Substitutions in a nanobody directed at a Chryseobacterium lipocalin

The target is a lipocalin family protein from Chryseobacterium, with the sequence: MIVGKWQPVSSTAEGVEANGKRTVNHSTLSRNDVMQFNADGSIIDSGQIYFSYSIDPDDKTLSLFGNTNDERKFEIVQLDKTTMKIVSRDNDQYHGEPFRITWTIVFKRK

The starting nanobody, numbered sequentially rather than by an antibody scheme, is: QVQLVESGGGLVQVGGSLRLSCVVSGSVSINFIMGWYRQAPGKRREMVADISSSDRIYYAGSVKGRFTISRDNAKKTSYLQMNNVKPEDTGVYYCRLVGNGKYWGQGTQVTVSS

Predicted starting complex, target first:
């Protein structure tokens, strides 16, 4: 059950270039950062980026929606009473060579 | 929120120099690909230069040898040094970031006058 208050405890972006080079960045997080998922599909987000969400029941996809119709899709890889782990994966190209971007966020229930 | 803020645009004479800066604010990493694009009136936005997280650098043929891209990861900033500018360099210059999202700046005008 995603409904409730969640505190992000890690946010990691990882890029892998065609030559195998990996770049990892860990976001700085504040203990005041919070994302509240309401049963009506709305979000109260301390970052004020996302205001609503949906879950595709068939494939465990979490969609977050912002003010400008921006949609960011995540796979829910873990969701239990205390922990939510979501992952966004993009395949992209850098001058004709493959480049992969993975963004992983781990939350703890507050 | 991630924001890209360009600065340093303006008027420059043919043959002159100008340095553009792009500062990334917010919690999103800037370390994967940073780039500069430009758009002249009536034309498509085109890549000017970009730099990858492994320091691979690409330039458009029209600017190679005249423009230099660099970055300062500590300041979350990329730079475009424009030397020996030509009238065809006139346009709006946009900063681009590819990280844990894809972002554009609002653009800064560069006008090359004779």

All structures and effects on binding described here are inferred by computation, not observed in experiments.

The first mutant, Ser29Asp + Ser52Leu + Asn100Gln, is expected to be a weaker binder than the starting design, which remains the incumbent. In that design, binder Ser29 rests against target Asn25, Ser52 hydrogen-bonds to target Glu17, and Asn100 lies against target Ala13 and Trp103. Leucine cannot replace the serine hydroxyl, which may matter, but the mutant has no reliable pose from which to assign blame.

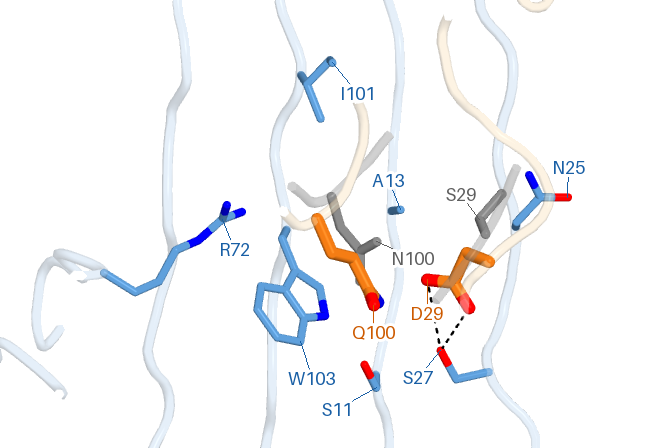
Asn100Gln and Ser29Asp, with old side chains in gray, new ones in orange, and target residues, including Asn25, Arg72 and Trp103, in blue. These views use one predicted model apiece and draw its polar contacts as dashes; the text goes by what most predictions agree on, which may be fewer bonds.

Arg56Leu + Asn100Ala is predicted to destabilize the complex and is set aside. Binder Arg56, in CDR2, forms salt bridges with target Glu17 and Glu97. The mutant cannot be placed with confidence, but leucine has no charge to offer these carboxylates, and alanine presumably gives target Trp103 less surface to lean on.

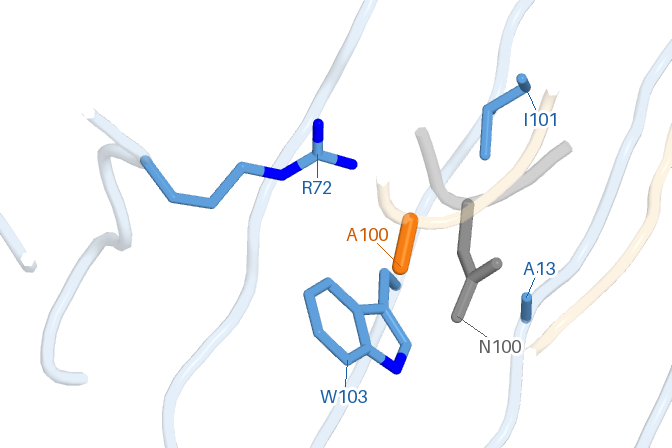
Asn100Ala beside target Ala13, Arg72, Ile101 and Trp103.

The pair Ile30Val + Ser54Asp is computed to be unfavorable, so the starting design stays. Binder Ile30 makes no persistent contact, whereas Ser54 hydrogen-bonds to target Glu17. In that arrangement an aspartate would bring two negative charges together, a plausible penalty, although the mutant's own geometry is uncertain.

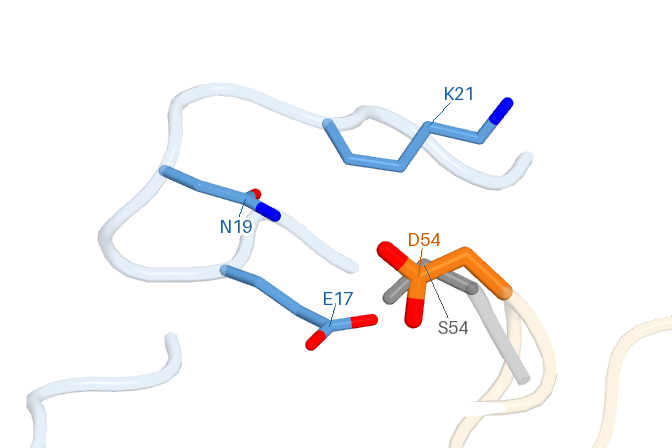
Ser54Asp laid onto the incumbent's pose, with target Glu17, Asn19 and Lys21.

Ile30Val + Phe32Leu + Ser54Asp is predicted to stabilize the complex and becomes the incumbent. The nanobody shifts, and its Val30 now nestles among target Ser11, Ala13, Asn25, His26 and Ser27. Leu32 keeps most of the phenylalanine's target partners, giving up Gly15 and adding Val24 and Ile101. Asp54 forms a salt bridge with target Lys21, and binder Asn31 gains a backbone hydrogen bond to target Asn25.

Only Phe32Leu separates this mutant from the preceding one, so it makes the difference in this background. The smaller, still hydrophobic side chain probably lets CDR1 settle along the target's strands.

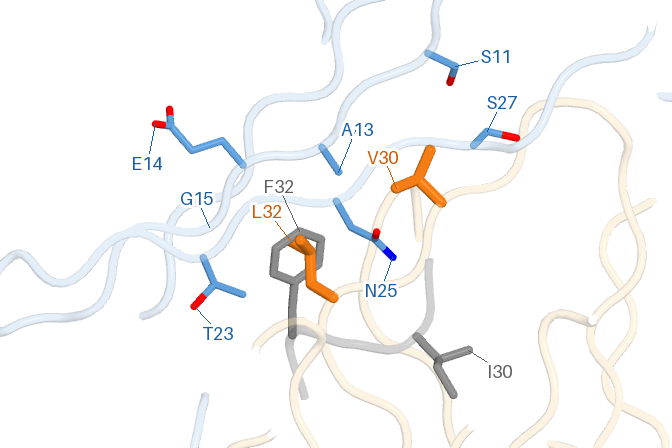
Phe32Leu and Ile30Val among target residues including Ser11, Ala13, Thr23 and Asn25.

With Asn31Tyr + Leu32Glu + Tyr58Gln, the nanobody is expected to be a much weaker binder, and the incumbent stands. Binder Asn31 had bonded to target Asn25 through the backbone, and Tyr58 had touched target His95. No dependable pose emerges, but Leu32Glu is a natural suspect, since burying a carboxylate beside target Ala13, Phe99 and Ile101 would strip it of water with little compensation.

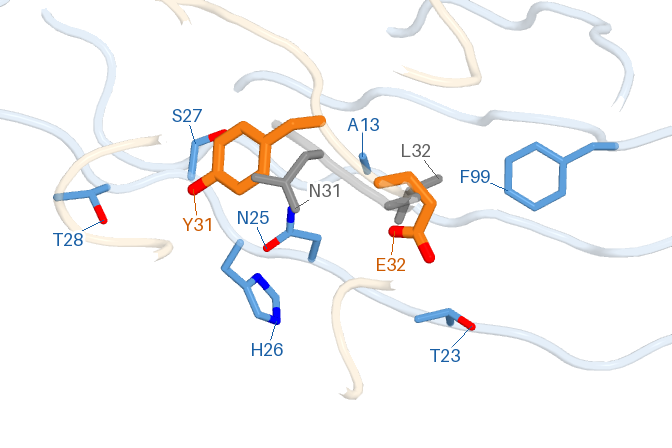
Leu32Glu and Asn31Tyr near target Ala13, Thr23, Asn25 and Phe99.

Ser52Trp + Arg56Asn is computed to be roughly neutral and is not retained. Where binder Ser52 only grazes target Tyr94, tryptophan spreads over Glu17, Tyr94 and Phe99. Meanwhile, replacing Arg56 removes a salt bridge to target Glu17 and a hydrogen bond to target Thr23, along with a positive charge close to target Lys21. Gains and losses may simply cancel.

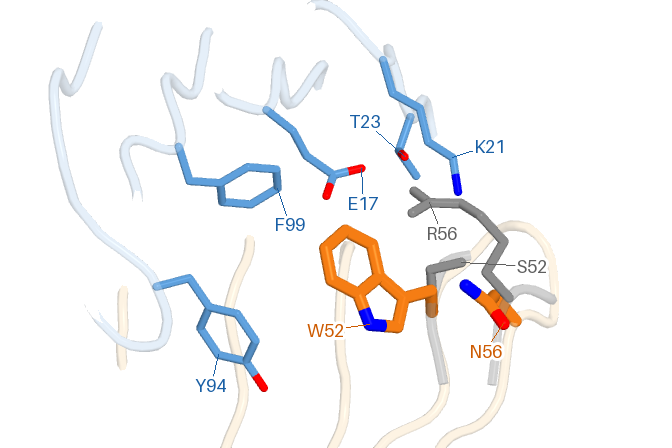
Arg56Asn and Ser52Trp with target Glu17, Lys21, Thr23, Tyr94 and Phe99.

Val30Leu + Gly99Val is predicted to destabilize the complex severely and is dropped. Binder Val30 is closely surrounded by the target's strands, and Gly99 in CDR3 just reaches target Ile101. Both substitutions add bulk where there may be little room, although crowding remains a conjecture without a trustworthy model of the mutant.

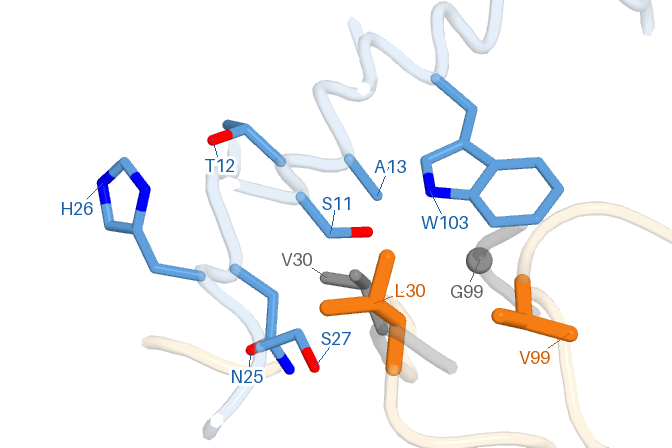
Val30Leu and Gly99Val amid target residues including Ser11, Ala13, Asn25 and Trp103.

The combination Ser53Gln + Asp54Tyr is computed to be strongly unfavorable and is discarded. In the incumbent, Ser53 sits against target Asn25 and Asp54 pairs with target Lys21. Tyrosine cannot supply that charge pairing, and both new side chains are larger. Either change could explain why the mutant finds no well-defined position.

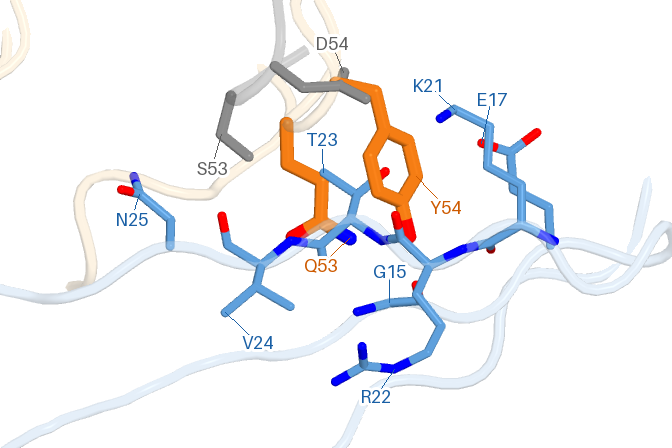
Asp54Tyr and Ser53Gln laid onto the incumbent's pose, near target Glu17, Lys21, Thr23 and Asn25.

Val30Ser + Leu32His + Ser53Gln is expected to give a far weaker binder, leaving the incumbent in place. Binder Val30 and Leu32, which both cover target Ala13, become polar, while position 53 grows beside target Asn25. The new contacts cannot be read reliably, but a loss of hydrophobic packing in CDR1 is a reasonable interpretation.

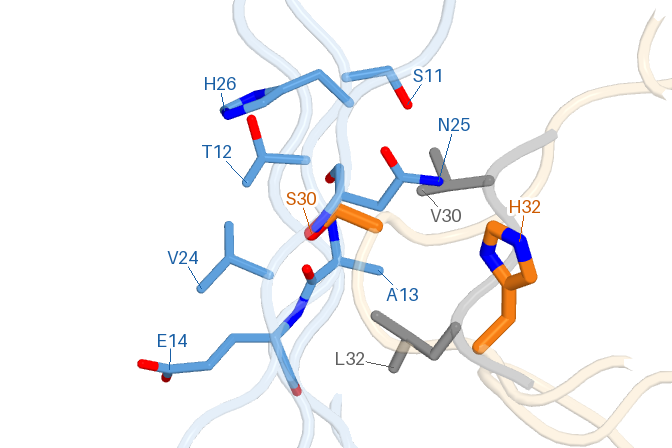
Val30Ser and Leu32His superimposed on the incumbent's pose, near target Ser11, Ala13, Val24 and Asn25.

Arg56Ser + Asn100Gln is computed to be favorable, and both substitutions are carried forward. Binder Ser56 hydrogen-bonds to target Lys21, replacing a like-charge encounter at the price of the salt bridge to target Glu17. Gln100 only brushes target Arg72 and Trp103, which asparagine engaged more fully, but binder Val28 gains a backbone hydrogen bond to that tryptophan. Relief of repulsion may contribute, though the two substitutions are not tested separately.

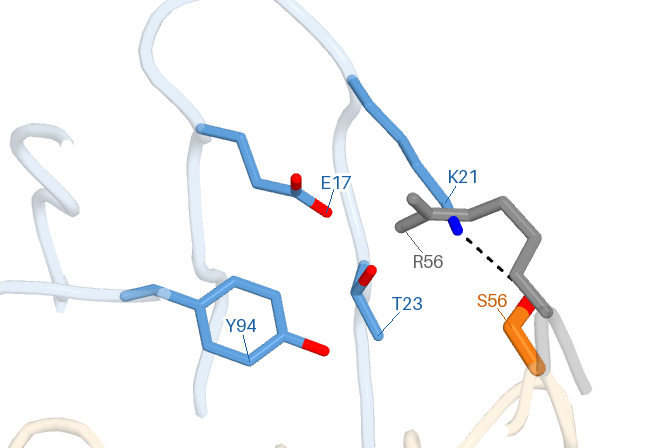
Arg56Ser beside target Glu17, Lys21, Thr23 and Tyr94.

For Ile33Leu + Val98Leu, the prediction is a greatly destabilized complex, and neither is kept. Binder Ile33 and Val98 both lie against target Tyr94 and Phe99. Leu33 retains only Tyr94, while Leu98 meets target Asp92, Phe99 and Ile101, and the start of CDR1 loses contacts. Since both positions stay hydrophobic, side-chain shape appears to matter at this aromatic patch.

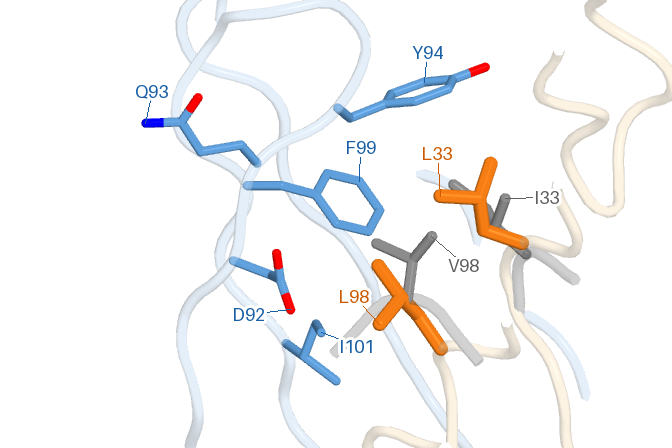
Val98Leu and Ile33Leu with target Asp92, Tyr94, Phe99 and Ile101.

The mutant Gly26Pro + Leu32Gly is expected to bind far more weakly and is not adopted. Glycine removes the side chain with which binder Leu32 reaches target Ala13, Val24 and Phe99. Proline restricts the backbone where Gly26 skims target Gly47 and Ile49. The pose is unresolved, but the missing leucine seems the likelier cause.

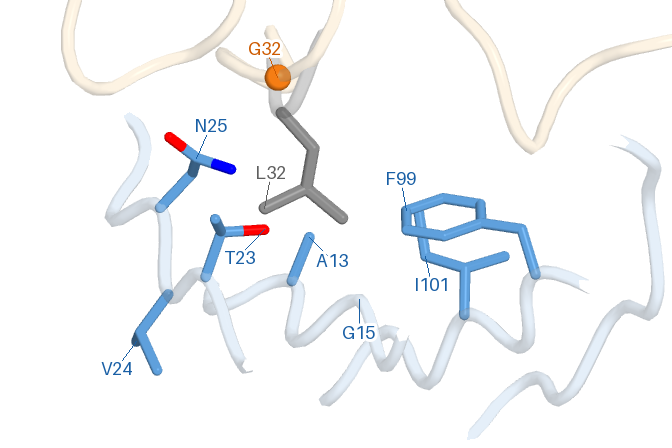
Leu32Gly among target residues including Ala13, Val24, Phe99 and Ile101.

Val30Ile + Leu32Phe, which restores two starting residues, is computed to be highly unfavorable, so valine and leucine stay. Their contacts along target Ser11 to Glu14 and Thr23 to Ser27 give way to no convincing arrangement. Both replacements are hydrophobic but larger, suggesting that this surface selects for size as well as nonpolar character.

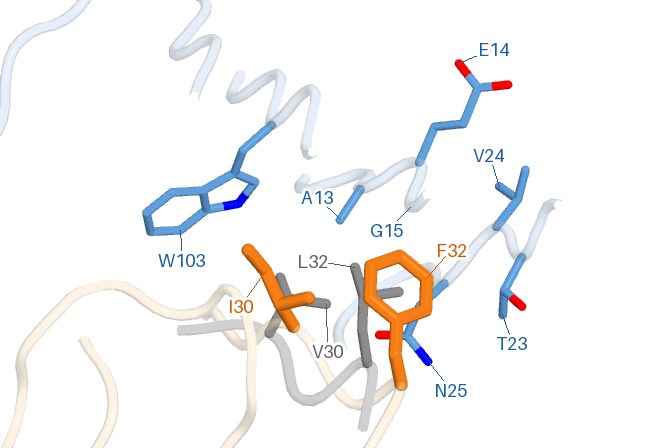
Leu32Phe and Val30Ile near target Ala13, Glu14, Thr23 and Asn25.

Ser29Asp + Asn31Ile + Ser53Glu is expected to be a stronger binder and takes over as the incumbent. The pose shifts, and binder position 29 trades a backbone hydrogen bond to target Ser27 for contact with target Leu29 and a salt bridge to target Arg31. Glu53 extends along target Thr23 and hydrogen-bonds to target Asn25, which serine merely touched. Ile31 preserves the backbone bond to Asn25, an interaction that needs no particular side chain. The new polar contacts plausibly account for the gain, although Ser29Asp also appeared in the unfavorable first mutant, so any benefit may depend on context.

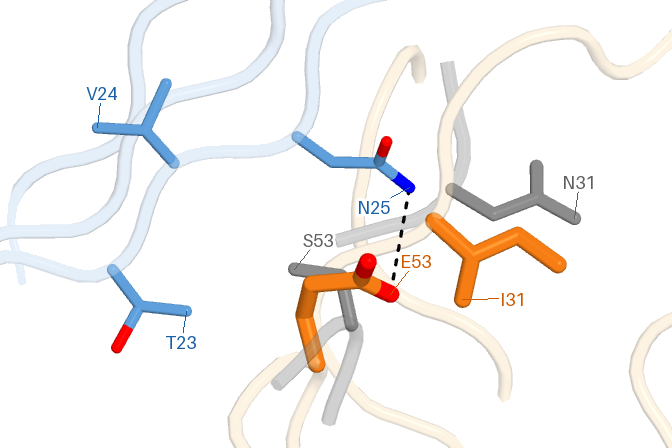
Ser53Glu and Asn31Ile alongside target Thr23, Val24 and Asn25.

Glu53Ser + Gln100Asn is predicted to destabilize the complex markedly and is rejected. Binder Ser53 still touches target Asn25 but loses the hydrogen bond and the contact with target Thr23. Asn100 meets target Arg72 and Trp103 just as Gln100 does in the current pose. The local changes therefore point toward position 53, although binder Asp29 also loses its salt bridge and Val30 some of its packing.

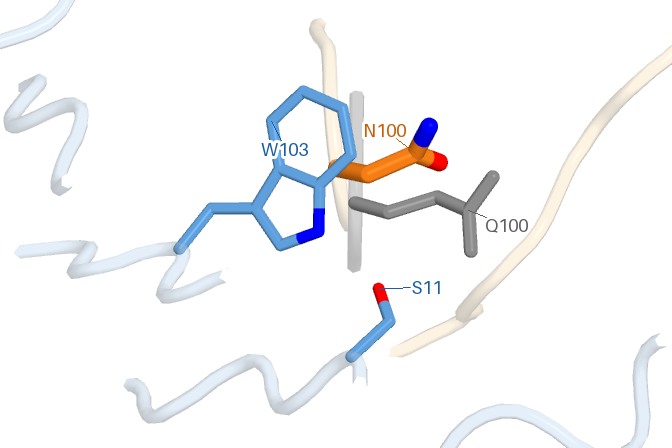
Gln100Asn with target Ser11 and Trp103.

Ile31Ser + Ile33Leu + Gln100Asn is computed to be very unfavorable, and the incumbent is unchanged. Binder positions 31 and 100 keep their contacts, but Leu33 again fails to reach target Phe99, and Asp29 parts from target Leu29 and Arg31. Ile33Leu and Gln100Asn each recur from an earlier large setback, making both suspect without isolating either.

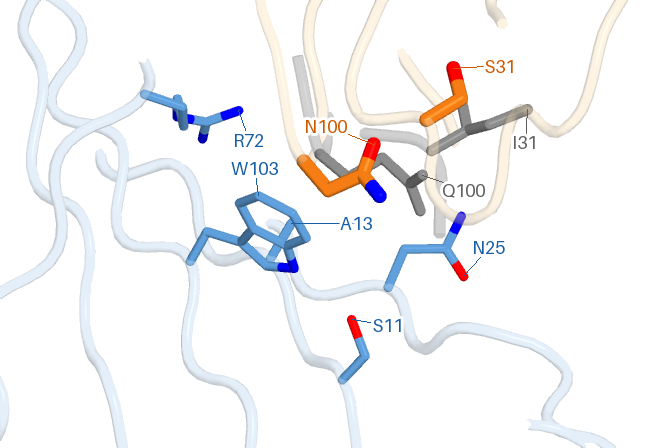
Gln100Asn and Ile31Ser near target Asn25, Arg72 and Trp103.

Ser27Gln + Arg96Ala + Val98Asn is predicted to leave the stability of the complex about the same and is not taken up. In a shifted pose, binder Gln27 lies against target Ile49 and Trp103 and hydrogen-bonds to target Tyr50, whereas serine scarcely reached target Arg31. Ala96 forfeits a salt bridge to target Asp92, Asn98 keeps valine's contact with target Ile101, and Asp29 loses its charge partner. The new contacts may offset the lost salt bridges.

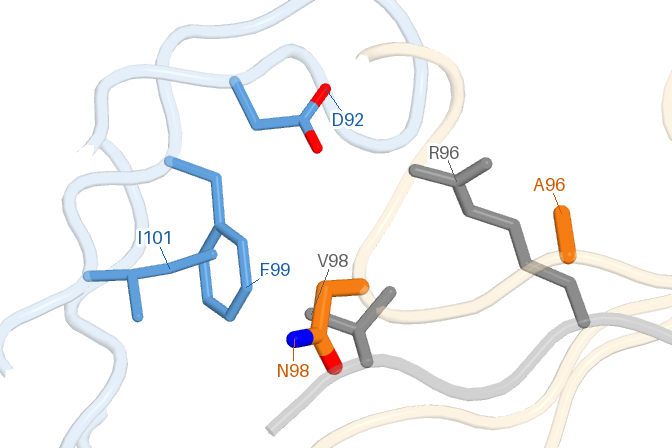
Val98Asn and Arg96Ala beside target Asp92, Phe99 and Ile101.

The best design overall is thus Ser29Asp + Ile30Val + Asn31Ile + Phe32Leu + Ser53Glu + Ser54Asp + Arg56Ser + Asn100Gln. Its interface is modelled with confidence, and it is expected to be a much stronger binder than the starting nanobody. Its sequence is: QVQLVESGGGLVQVGGSLRLSCVVSGSVDVILIMGWYRQAPGKRREMVADISEDDSIYYAGSVKGRFTISRDNAKKTSYLQMNNVKPEDTGVYYCRLVGQGKYWGQGTQVTVSS

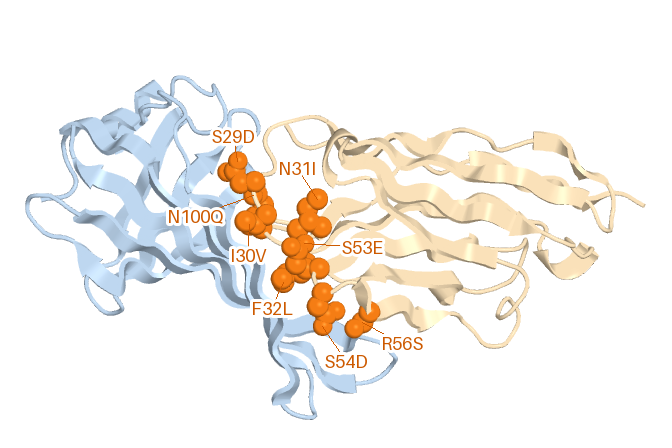
The whole final complex, with the target in pale blue, the binder in pale orange, and side chains that differ from the start as orange spheres.

Against this target, the predictions favor a CDR1 fitted closely to the strands around target Ala13 and Asn25. Modest hydrophobic side chains, binder Val30 and Leu32, carry this contact, with a backbone hydrogen bond from position 31 between them and Ile33 resting on target Tyr94 and Phe99. Around this core, the preferred binder residues are acidic or polar: Asp54 and Ser56 facing target Lys21, Glu53 reaching target Asn25, and Gln100 beside target Arg72 and Trp103. The salt bridges from binder Asp29 to target Arg31 and from binder Arg96 to target Asp92 appear replaceable when other contacts form.

The predictions disfavor mutants that enlarge binder positions 30 and 32 or make them polar, remove the side chain at 32, exchange Ile33 for leucine, or give up the carboxylates at 53 and 54. Most of these preferences are inferred from substitutions made together, and the best isolated is that for leucine over phenylalanine at position 32.